A tyrosine on a strand, with valines nearby and charged side chains around it, marks this site on a retroviral-like aspartic protease family protein from Prevotellaceae. The binder is a nanobody (VHH) of 112 residues. All structures and outcomes here are computed, and none has been checked by experiment.

Target sequence: MQKISKKHPCRVNTIQTDCVITPFFERKKGVLVSGCEVESTVWDTGATNTIISSAVIDALGLKPVRQTQIEGVGGCMDSSVYKINIYVDGCLEFTGIEALSGDIGDYDVIIGMDIITLGDFVITNKDDQTWFAFRYPSSEHIEF

Starting nanobody: EVQLVESGGGLVQAGGSLRLSCVASGIDELAYYVAWYRQPPGNERDWVATILDDVPMIADSVKGRFTVSRDNAKNTLYLQMNSLEPEDTATYYCWDRDYEIWGQGTLVTVSS

Folding the sequences together gives this model.
Amino acid sequence: MQKISKKHPCRVNTIQTDCVITPFFERKKGVLVSGCEVESTVWDTGATNTIISSAVIDALGLKPVRQTQIEGVGGCMDSSVYKINIYVDGCLEFTGIEALSGDIGDYDVIIGMDIITLGDFVITNKDDQTWFAFRYPSSEHIEF
Amino acid sequence: EVQLVESGGGLVQAGGSLRLSCVASGIDELAYYVAWYRQPPGNERDWVATILDDVPMIADSVKGRFTVSRDNAKNTLYLQMNSLEPEDTATYYCWDRDYEIWGQGTLVTVSS
Repeated sequence: MQKISKKHPCRVNTIQTDCVITPFFERKKGVLVSGCEVESTVWDTGATNTIISSAVIDALGLKPVRQTQIEGVGGCMDSSVYKINIYVDGCLEFTGIEALSGDIGDYDVIIGMDIITLGDFVITNKDDQTWFAFRYPSSEHIEF
Repeated sequence: EVQLVESGGGLVQAGGSLRLSCVASGIDELAYYVAWYRQPPGNERDWVATILDDVPMIADSVKGRFTVSRDNAKNTLYLQMNSLEPEDTATYYCWDRDYEIWGQGTLVTVSS
């Protein structure tokens, strides 16, 4: 069970975590794989795919594994796909994620539903304090 | 056979420092992803720190006080704990991601 919790002293309007991004690699002895530390990682249930900025791509020298078309407001557009690993605070590990390149403003990573649906994602706001929790793999349905 | 052995725990006064070691045997090298966890008395095991090769990640509750490092030549993972608080009292475990094994733990007790 991999899990994180983040307890904010106030209500927040974005859920952010620190993470490290690496290129995808299969573990080999003696192979060093550099990571890119990212502080502007947003968890976004409105995003179908995980998205990385050009800054992350450039910092790691990532090369796309394929091209794809994504459906946007103005129709279809081309996007590059990158195979990466994502390591999130609290020991969450997501390997072999196929992230899209995109313009995501001041953020470096958007964690989308491709990752969020791997586990249980919870936000509570009792007393105007936003608490975020995530655990992986999924273990429980929650009903009120 | 692969084993992890933690050491360096003990009794220390609040404000003190300890350095924990985790020595791996039965393998050529530590995993890319190795970590420290701790289990306070009567509580679940909590993540403390991870090192991805040479890139550390530290839990917010100990950031600025604890650092993690590794010496691949000695197959050893370290946890430097400074400015210890009574709330840091726990059994500390190391974790190797590739073998999915825990060490036996080393007890740290911080007295006020």

Numbering runs sequentially along each chain, not by an antibody scheme, and every swap is in the binder. At the start, binder Tyr32 and Tyr33 in CDR1 and Leu52 and Met57 in CDR2 gather around target Tyr87. In CDR3, Arg97 and Asp98 form salt bridges with target Glu93 and Arg27, respectively.

## Mutant 1

In the p.Tyr32Phe, p.Asp53Asn, p.Met57Gln variant, the binder's predicted hold on the target is stronger than at the start. Phe32 gives up a hydrogen bond to the target Val33 backbone but keeps the ring's packing and adds target Thr22. In CDR2, Asn53 now bonds to that backbone and rests on target Leu32, which the aspartate only grazed. Gln57 trades some of methionine's packing for a hydrogen bond to the target Tyr87 backbone. Amides may suit these exposed backbone groups, though no swap is isolated. This becomes the working design.

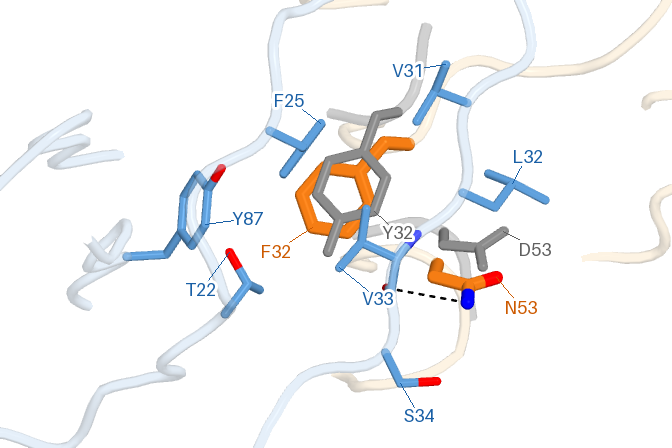
Swaps p.Tyr32Phe and p.Asp53Asn, old side chains gray and new orange, with target Phe25, Leu32, Val33 and Tyr87 in blue. Dashes in these pictures mark polar contacts in a single prediction; a bond that most other predictions lack is treated as absent in the text.

## Mutant 2

With p.Ala31Ser and p.Val55Ala, modelled engagement with the target likely intensifies. CDR1 position 31 only brushes target Leu32 either way, and Ala55 in CDR2 lies against target Val20 and Glu37 as valine did. Binder Tyr33 loses contact with target Glu93. The contacts do not explain the gain. Both swaps are kept.

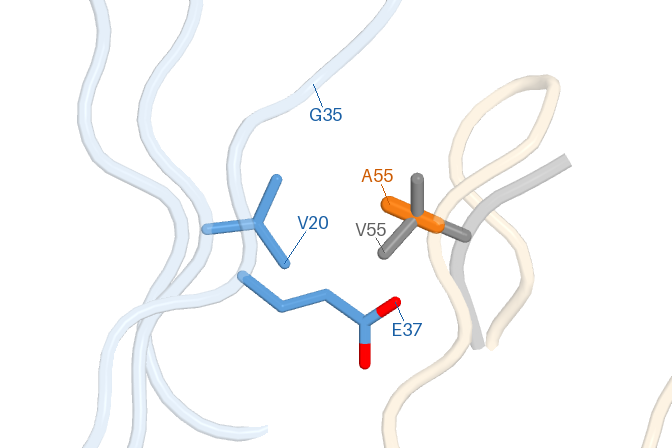
Swap p.Val55Ala beside target Val20, Gly35 and Glu37.

## Mutant 3

If p.Gln57Arg and p.Asp98Asn were made, binding is predicted to be severely compromised. Arg57 forms salt bridges with target Asp18, Glu37 and Asp89 but loses glutamine's backbone hydrogen bonds and its contact with target Val20. Neutral Asn98 loses the salt bridge to target Arg27, and binder Asn53 lets go of the target Val33 backbone. The new charge pairs apparently cannot repay these losses. Neither swap is kept.

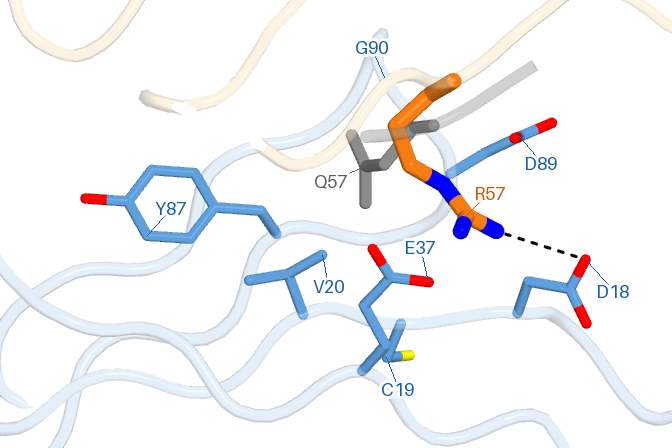
Swap p.Gln57Arg among target Asp18, Glu37, Tyr87 and Asp89.

## Mutant 4

It seems that p.Tyr33Leu and p.Pro56Thr, placed in the working design, are favorable to predicted binding. Leu33 still sits against target Tyr87, without tyrosine's hydrogen bond to the target Gly90 backbone, so an aliphatic side chain appears sufficient. CDR2 position 56 only skims target Glu37 before and after. Framework Glu44 gains a salt bridge with target Lys3, which may contribute. Both swaps join the working design.

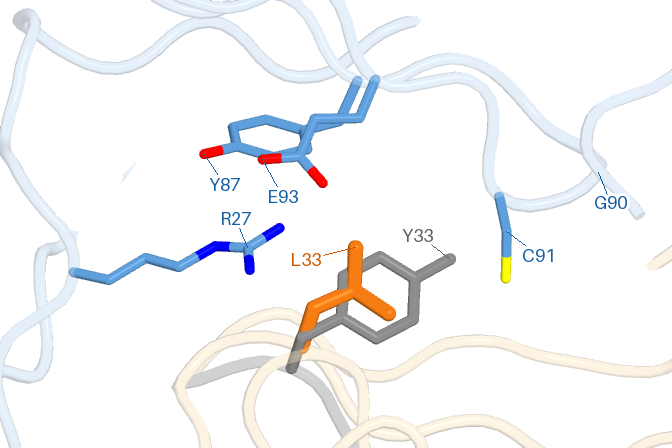
Swap p.Tyr33Leu near target Tyr87, Gly90 and Glu93.

## Mutant 5

In the p.Thr50Glu, p.Leu52Arg variant, the predicted hold is far weaker, and the binder cannot be placed reliably. In CDR2, Thr50 lay at the edge of target Cys91, while Leu52 covered target Val20 and Tyr87. Burying charges against this largely nonpolar patch is probably costly. The working design stands.

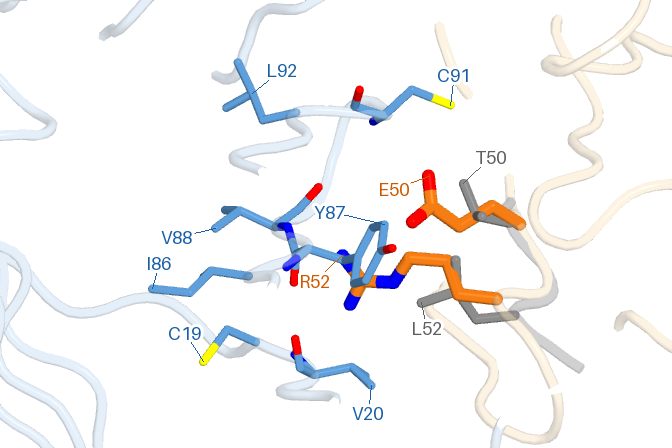
Swaps p.Leu52Arg and p.Thr50Glu laid onto the earlier pose, with target Val20, Tyr87 and Cys91.

## Mutant 6

With p.Arg97Gln and p.Asp98Ser, computed engagement likely fades sharply. No dependable complex emerges. The swaps remove the charges that paired CDR3 with target Glu93 and Arg27, and any relief of repulsion between binder Arg97 and target Arg27 seems too little to compensate. Both are dropped.

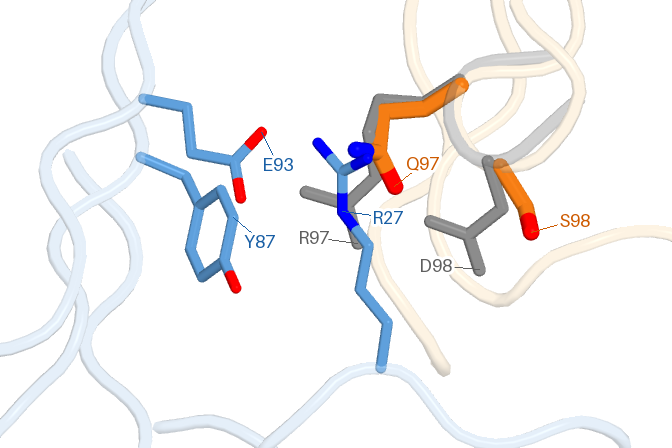
Swaps p.Arg97Gln and p.Asp98Ser laid onto the earlier pose, with target Arg27, Tyr87 and Glu93.

## Mutant 7

If p.Phe32Ile, p.Asp54Asn and p.Gln57Asn were made, modelled binding would probably be badly compromised. Ile32 stays on target Phe25 and Val33 but no longer reaches Thr22 or Tyr87. Asn54 in CDR2 loses the hydrogen bond to target Ser34. Asn57, a carbon shorter than glutamine, misses target Val20 and the Tyr87 backbone. Lost reach is a plausible cause, though the blame cannot be divided. None is kept.

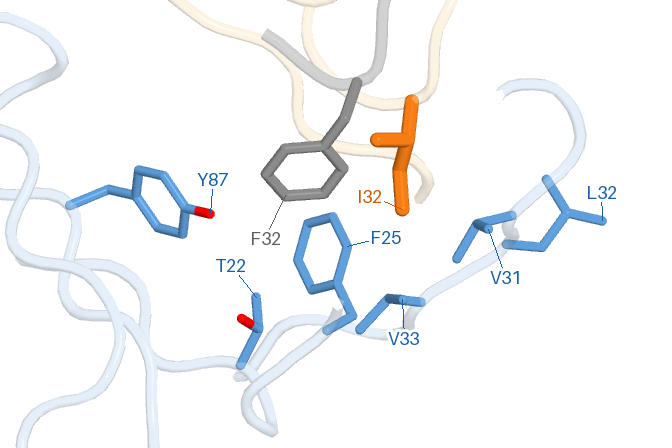
Swap p.Phe32Ile with target Thr22, Phe25, Val33 and Tyr87.

## Mutant 8

It seems that p.Phe32Tyr and p.Arg97Asn together are about inconsequential for predicted binding. Tyr32 regains its hydrogen bond to the target Val33 backbone and touches target Arg27 in place of Thr22. Asn97 replaces the salt bridge to target Glu93 with a hydrogen bond and removes a positive charge from beside target Arg27. That salt bridge therefore looks replaceable, although a new one between binder Asp28 and target Lys29 may hide a cost. The working design is unchanged.

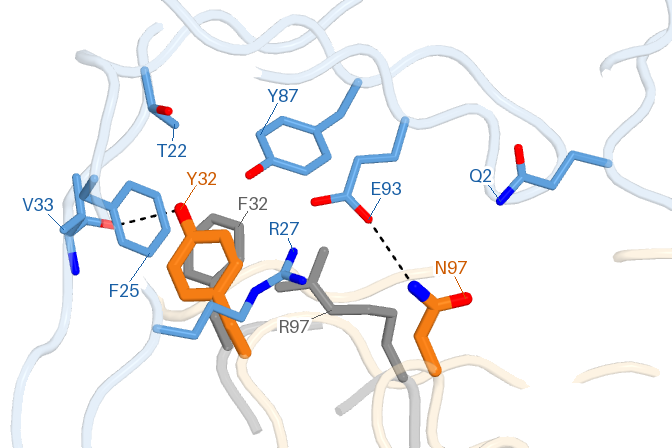
Swaps p.Phe32Tyr and p.Arg97Asn with target Phe25, Arg27, Val33 and Glu93.

## Mutant 9

In the p.Ser31Ala, p.Asp54Leu, p.Tyr99Gly variant, the expected hold is weaker. None of the new residues keeps a stable contact. Position 31 had little to lose, but leucine cannot reproduce the hydrogen bond from Asp54 to target Ser34, and glycine removes the CDR3 ring that lay on target Lys29. Either loss could matter, as could a more flexible loop. The swaps are discarded.

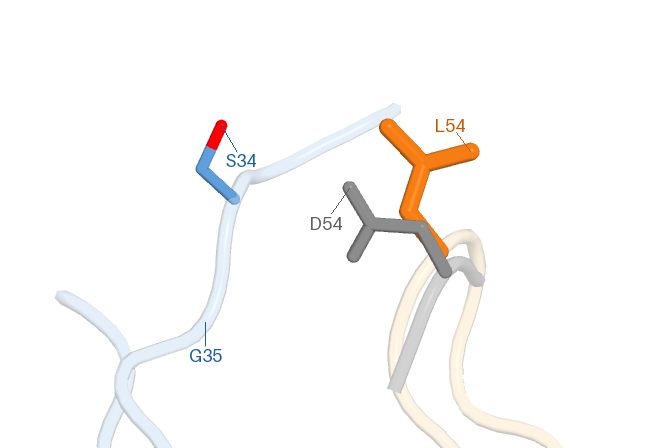
Swap p.Asp54Leu beside target Ser34 and Gly35.

## Mutant 10

With p.Leu52Val and p.Asp98Glu, predicted engagement likely falls steeply. Val52 still meets target Val20 and Tyr87, whereas Glu98 keeps the negative charge yet loses the salt bridge to target Arg27. This suggests that side-chain length matters at 98, though poorer filling by valine cannot be excluded. Framework Glu44 also parts from target Lys3. Neither swap goes forward.

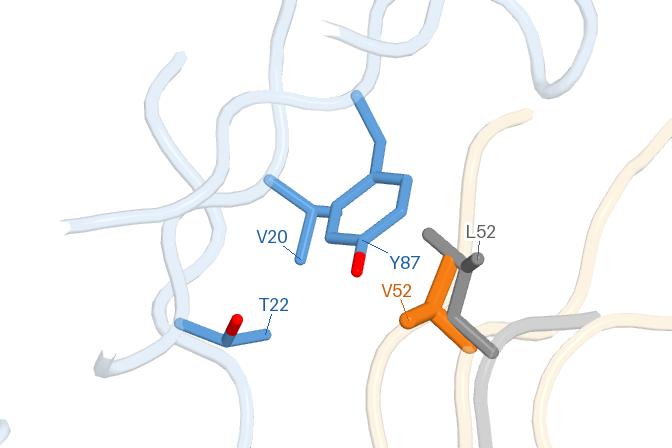
Swap p.Leu52Val with target Val20, Thr22 and Tyr87.

## Mutant 11

If p.Ala55Ile and p.Thr56Ser were made, computed binding would probably be about untouched. Ile55 adds target Gly35 to alanine's contacts with Val20 and Glu37, while Ser56 loses a marginal touch on target Glu37. Binder Asp54 and Lys63 lose their polar links to target Ser34 and Asp18, perhaps cancelling the extra packing. The working design stays.

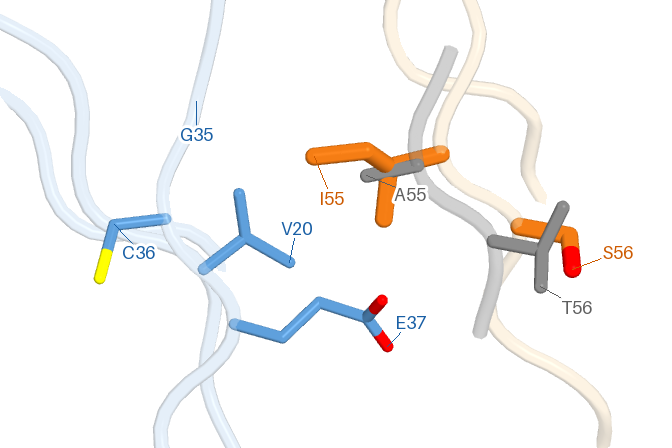
Swaps p.Ala55Ile and p.Thr56Ser near target Val20, Gly35 and Glu37.

## Mutant 12

It seems that p.Glu29Asp and p.Asn53Phe are unfavorable to modelled binding. The shorter Asp29 in CDR1 comes off target Gly30. Phe53 spreads over target Phe25, Val31, Leu32 and Val33 but cannot make asparagine's backbone hydrogen bond. The binder shifts, and its Phe32 loses target Val33, so the added ring may disturb more than it contributes. Both swaps are set aside.

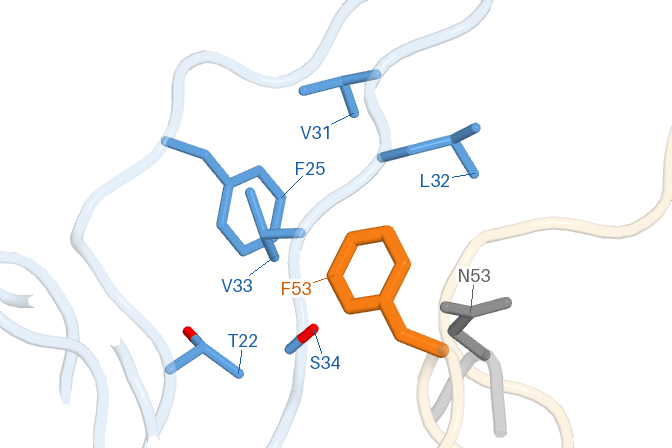
Swap p.Asn53Phe with target Phe25, Val31, Leu32 and Val33.

## Mutant 13

In the p.Phe32Trp, p.Leu52Gly variant, the predicted hold is much weaker, with no trustworthy arrangement of the chains. Both original residues pressed on target Tyr87. Glycine probably leaves a gap over target Val20, and tryptophan may crowd the space by target Phe25 and Val33. Neither is adopted.

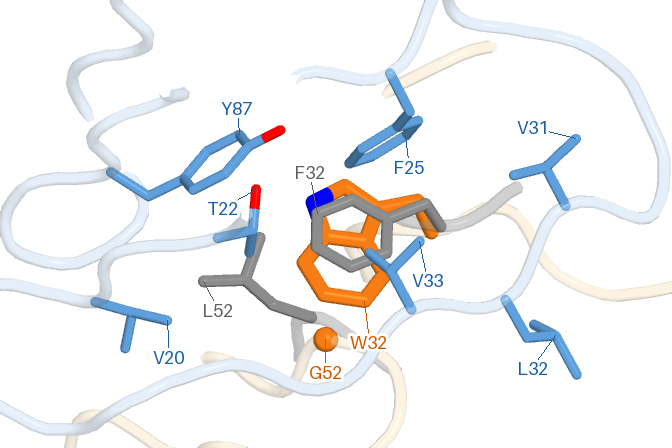
Swaps p.Phe32Trp and p.Leu52Gly with target Val20, Phe25, Val33 and Tyr87.

## Mutant 14

With p.Thr50Leu and p.Glu100Asp, computed engagement likely fades. Leu50 meets target Gly90, where threonine only grazed Cys91, and Asp100 in CDR3 loses a faint contact with target Arg27. Framework Tyr37 and Glu44 separate from target Cys91 and Lys3. Extra bulk at 50 may nudge the framework away, but the cause is uncertain. The swaps are dropped.

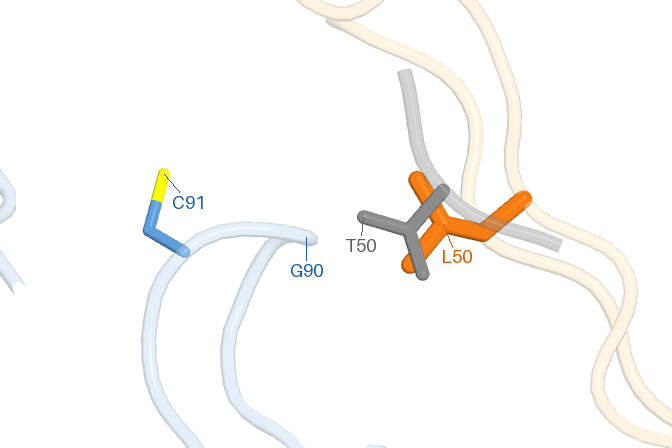
Swap p.Thr50Leu beside target Gly90 and Cys91.

## Mutant 15

If p.Leu52Arg, p.Asn53Lys and p.Tyr99Asn were made, binding is expected to be heavily compromised. The binder's position becomes uncertain, so only the old contacts offer clues. Long cations replace the leucine on target Val20 and Tyr87 and the amide bonded to target Val33, and the ring on target Lys29 is gone. Charge may again be a poor match for the nonpolar surface. The working design is retained.

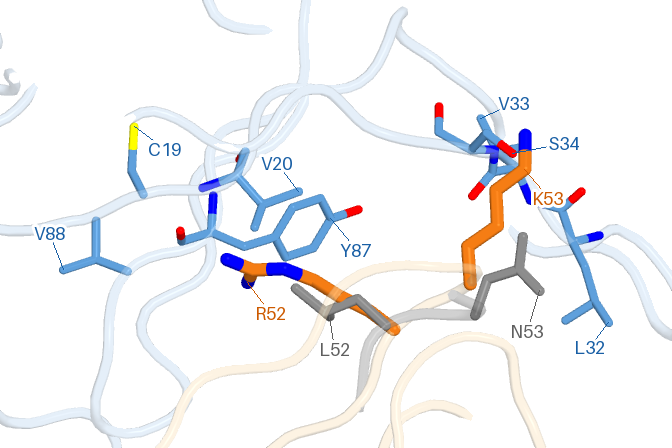
Swaps p.Leu52Arg and p.Asn53Lys laid onto the earlier pose, with target Val20, Val33 and Tyr87.

## Mutant 16

It seems that p.Phe32Tyr, p.Arg97His and p.Asp98Asn are highly unfavorable to predicted binding, leaving no reliable complex to inspect. Mutant 8 tolerated Tyr32 together with the loss of Arg97, so suspicion falls on removing the charge that paired Asp98 with target Arg27. Histidine at 97 may also contribute. None is kept.

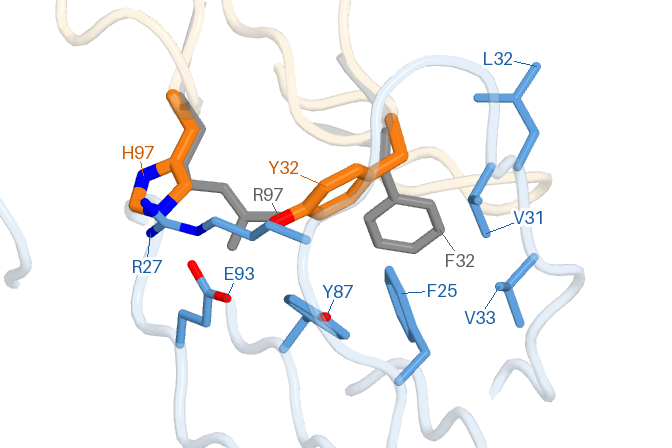
Swaps p.Phe32Tyr and p.Arg97His laid onto the earlier pose, with target Phe25, Arg27, Tyr87 and Glu93.

## The resulting design

The best design is mutant 4, predicted to bind far better than the start. It carries p.Ala31Ser, p.Tyr32Phe, p.Tyr33Leu, p.Asp53Asn, p.Val55Ala, p.Pro56Thr and p.Met57Gln.

Final sequence: EVQLVESGGGLVQAGGSLRLSCVASGIDELSFLVAWYRQPPGNERDWVATILNDATQIADSVKGRFTVSRDNAKNTLYLQMNSLEPEDTATYYCWDRDYEIWGQGTLVTVSS

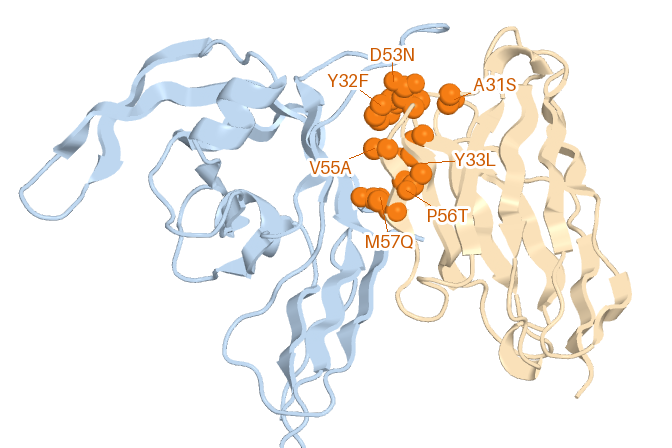
The whole final complex, target pale blue and binder pale orange, with side chains that differ from the start as orange spheres.

## What the target wants

Every mutant combines swaps, so preferences at single positions are inferences. The predictions favor a nonpolar cover for target Tyr87 and its neighbors Val20, Phe25 and Val33: phenylalanine or tyrosine at binder position 32, with leucines at 33 and 52. Around it they favor hydrogen bonds, from Asn53 and Gln57 to the target backbone and from Asp54 to target Ser34. In CDR3 they favor aspartate at 98 facing target Arg27, and possibly a ring at 99 against target Lys29.

Binder positions 55, 56 and 97 appear more forgiving, whereas every mutant that alters Leu52 or Asp98 fares far worse. The predictions also argue against charge at 50 and 52, extra bulk at 50 and 53, and a shorter or positive side chain at 57, even where a swap adds contacts.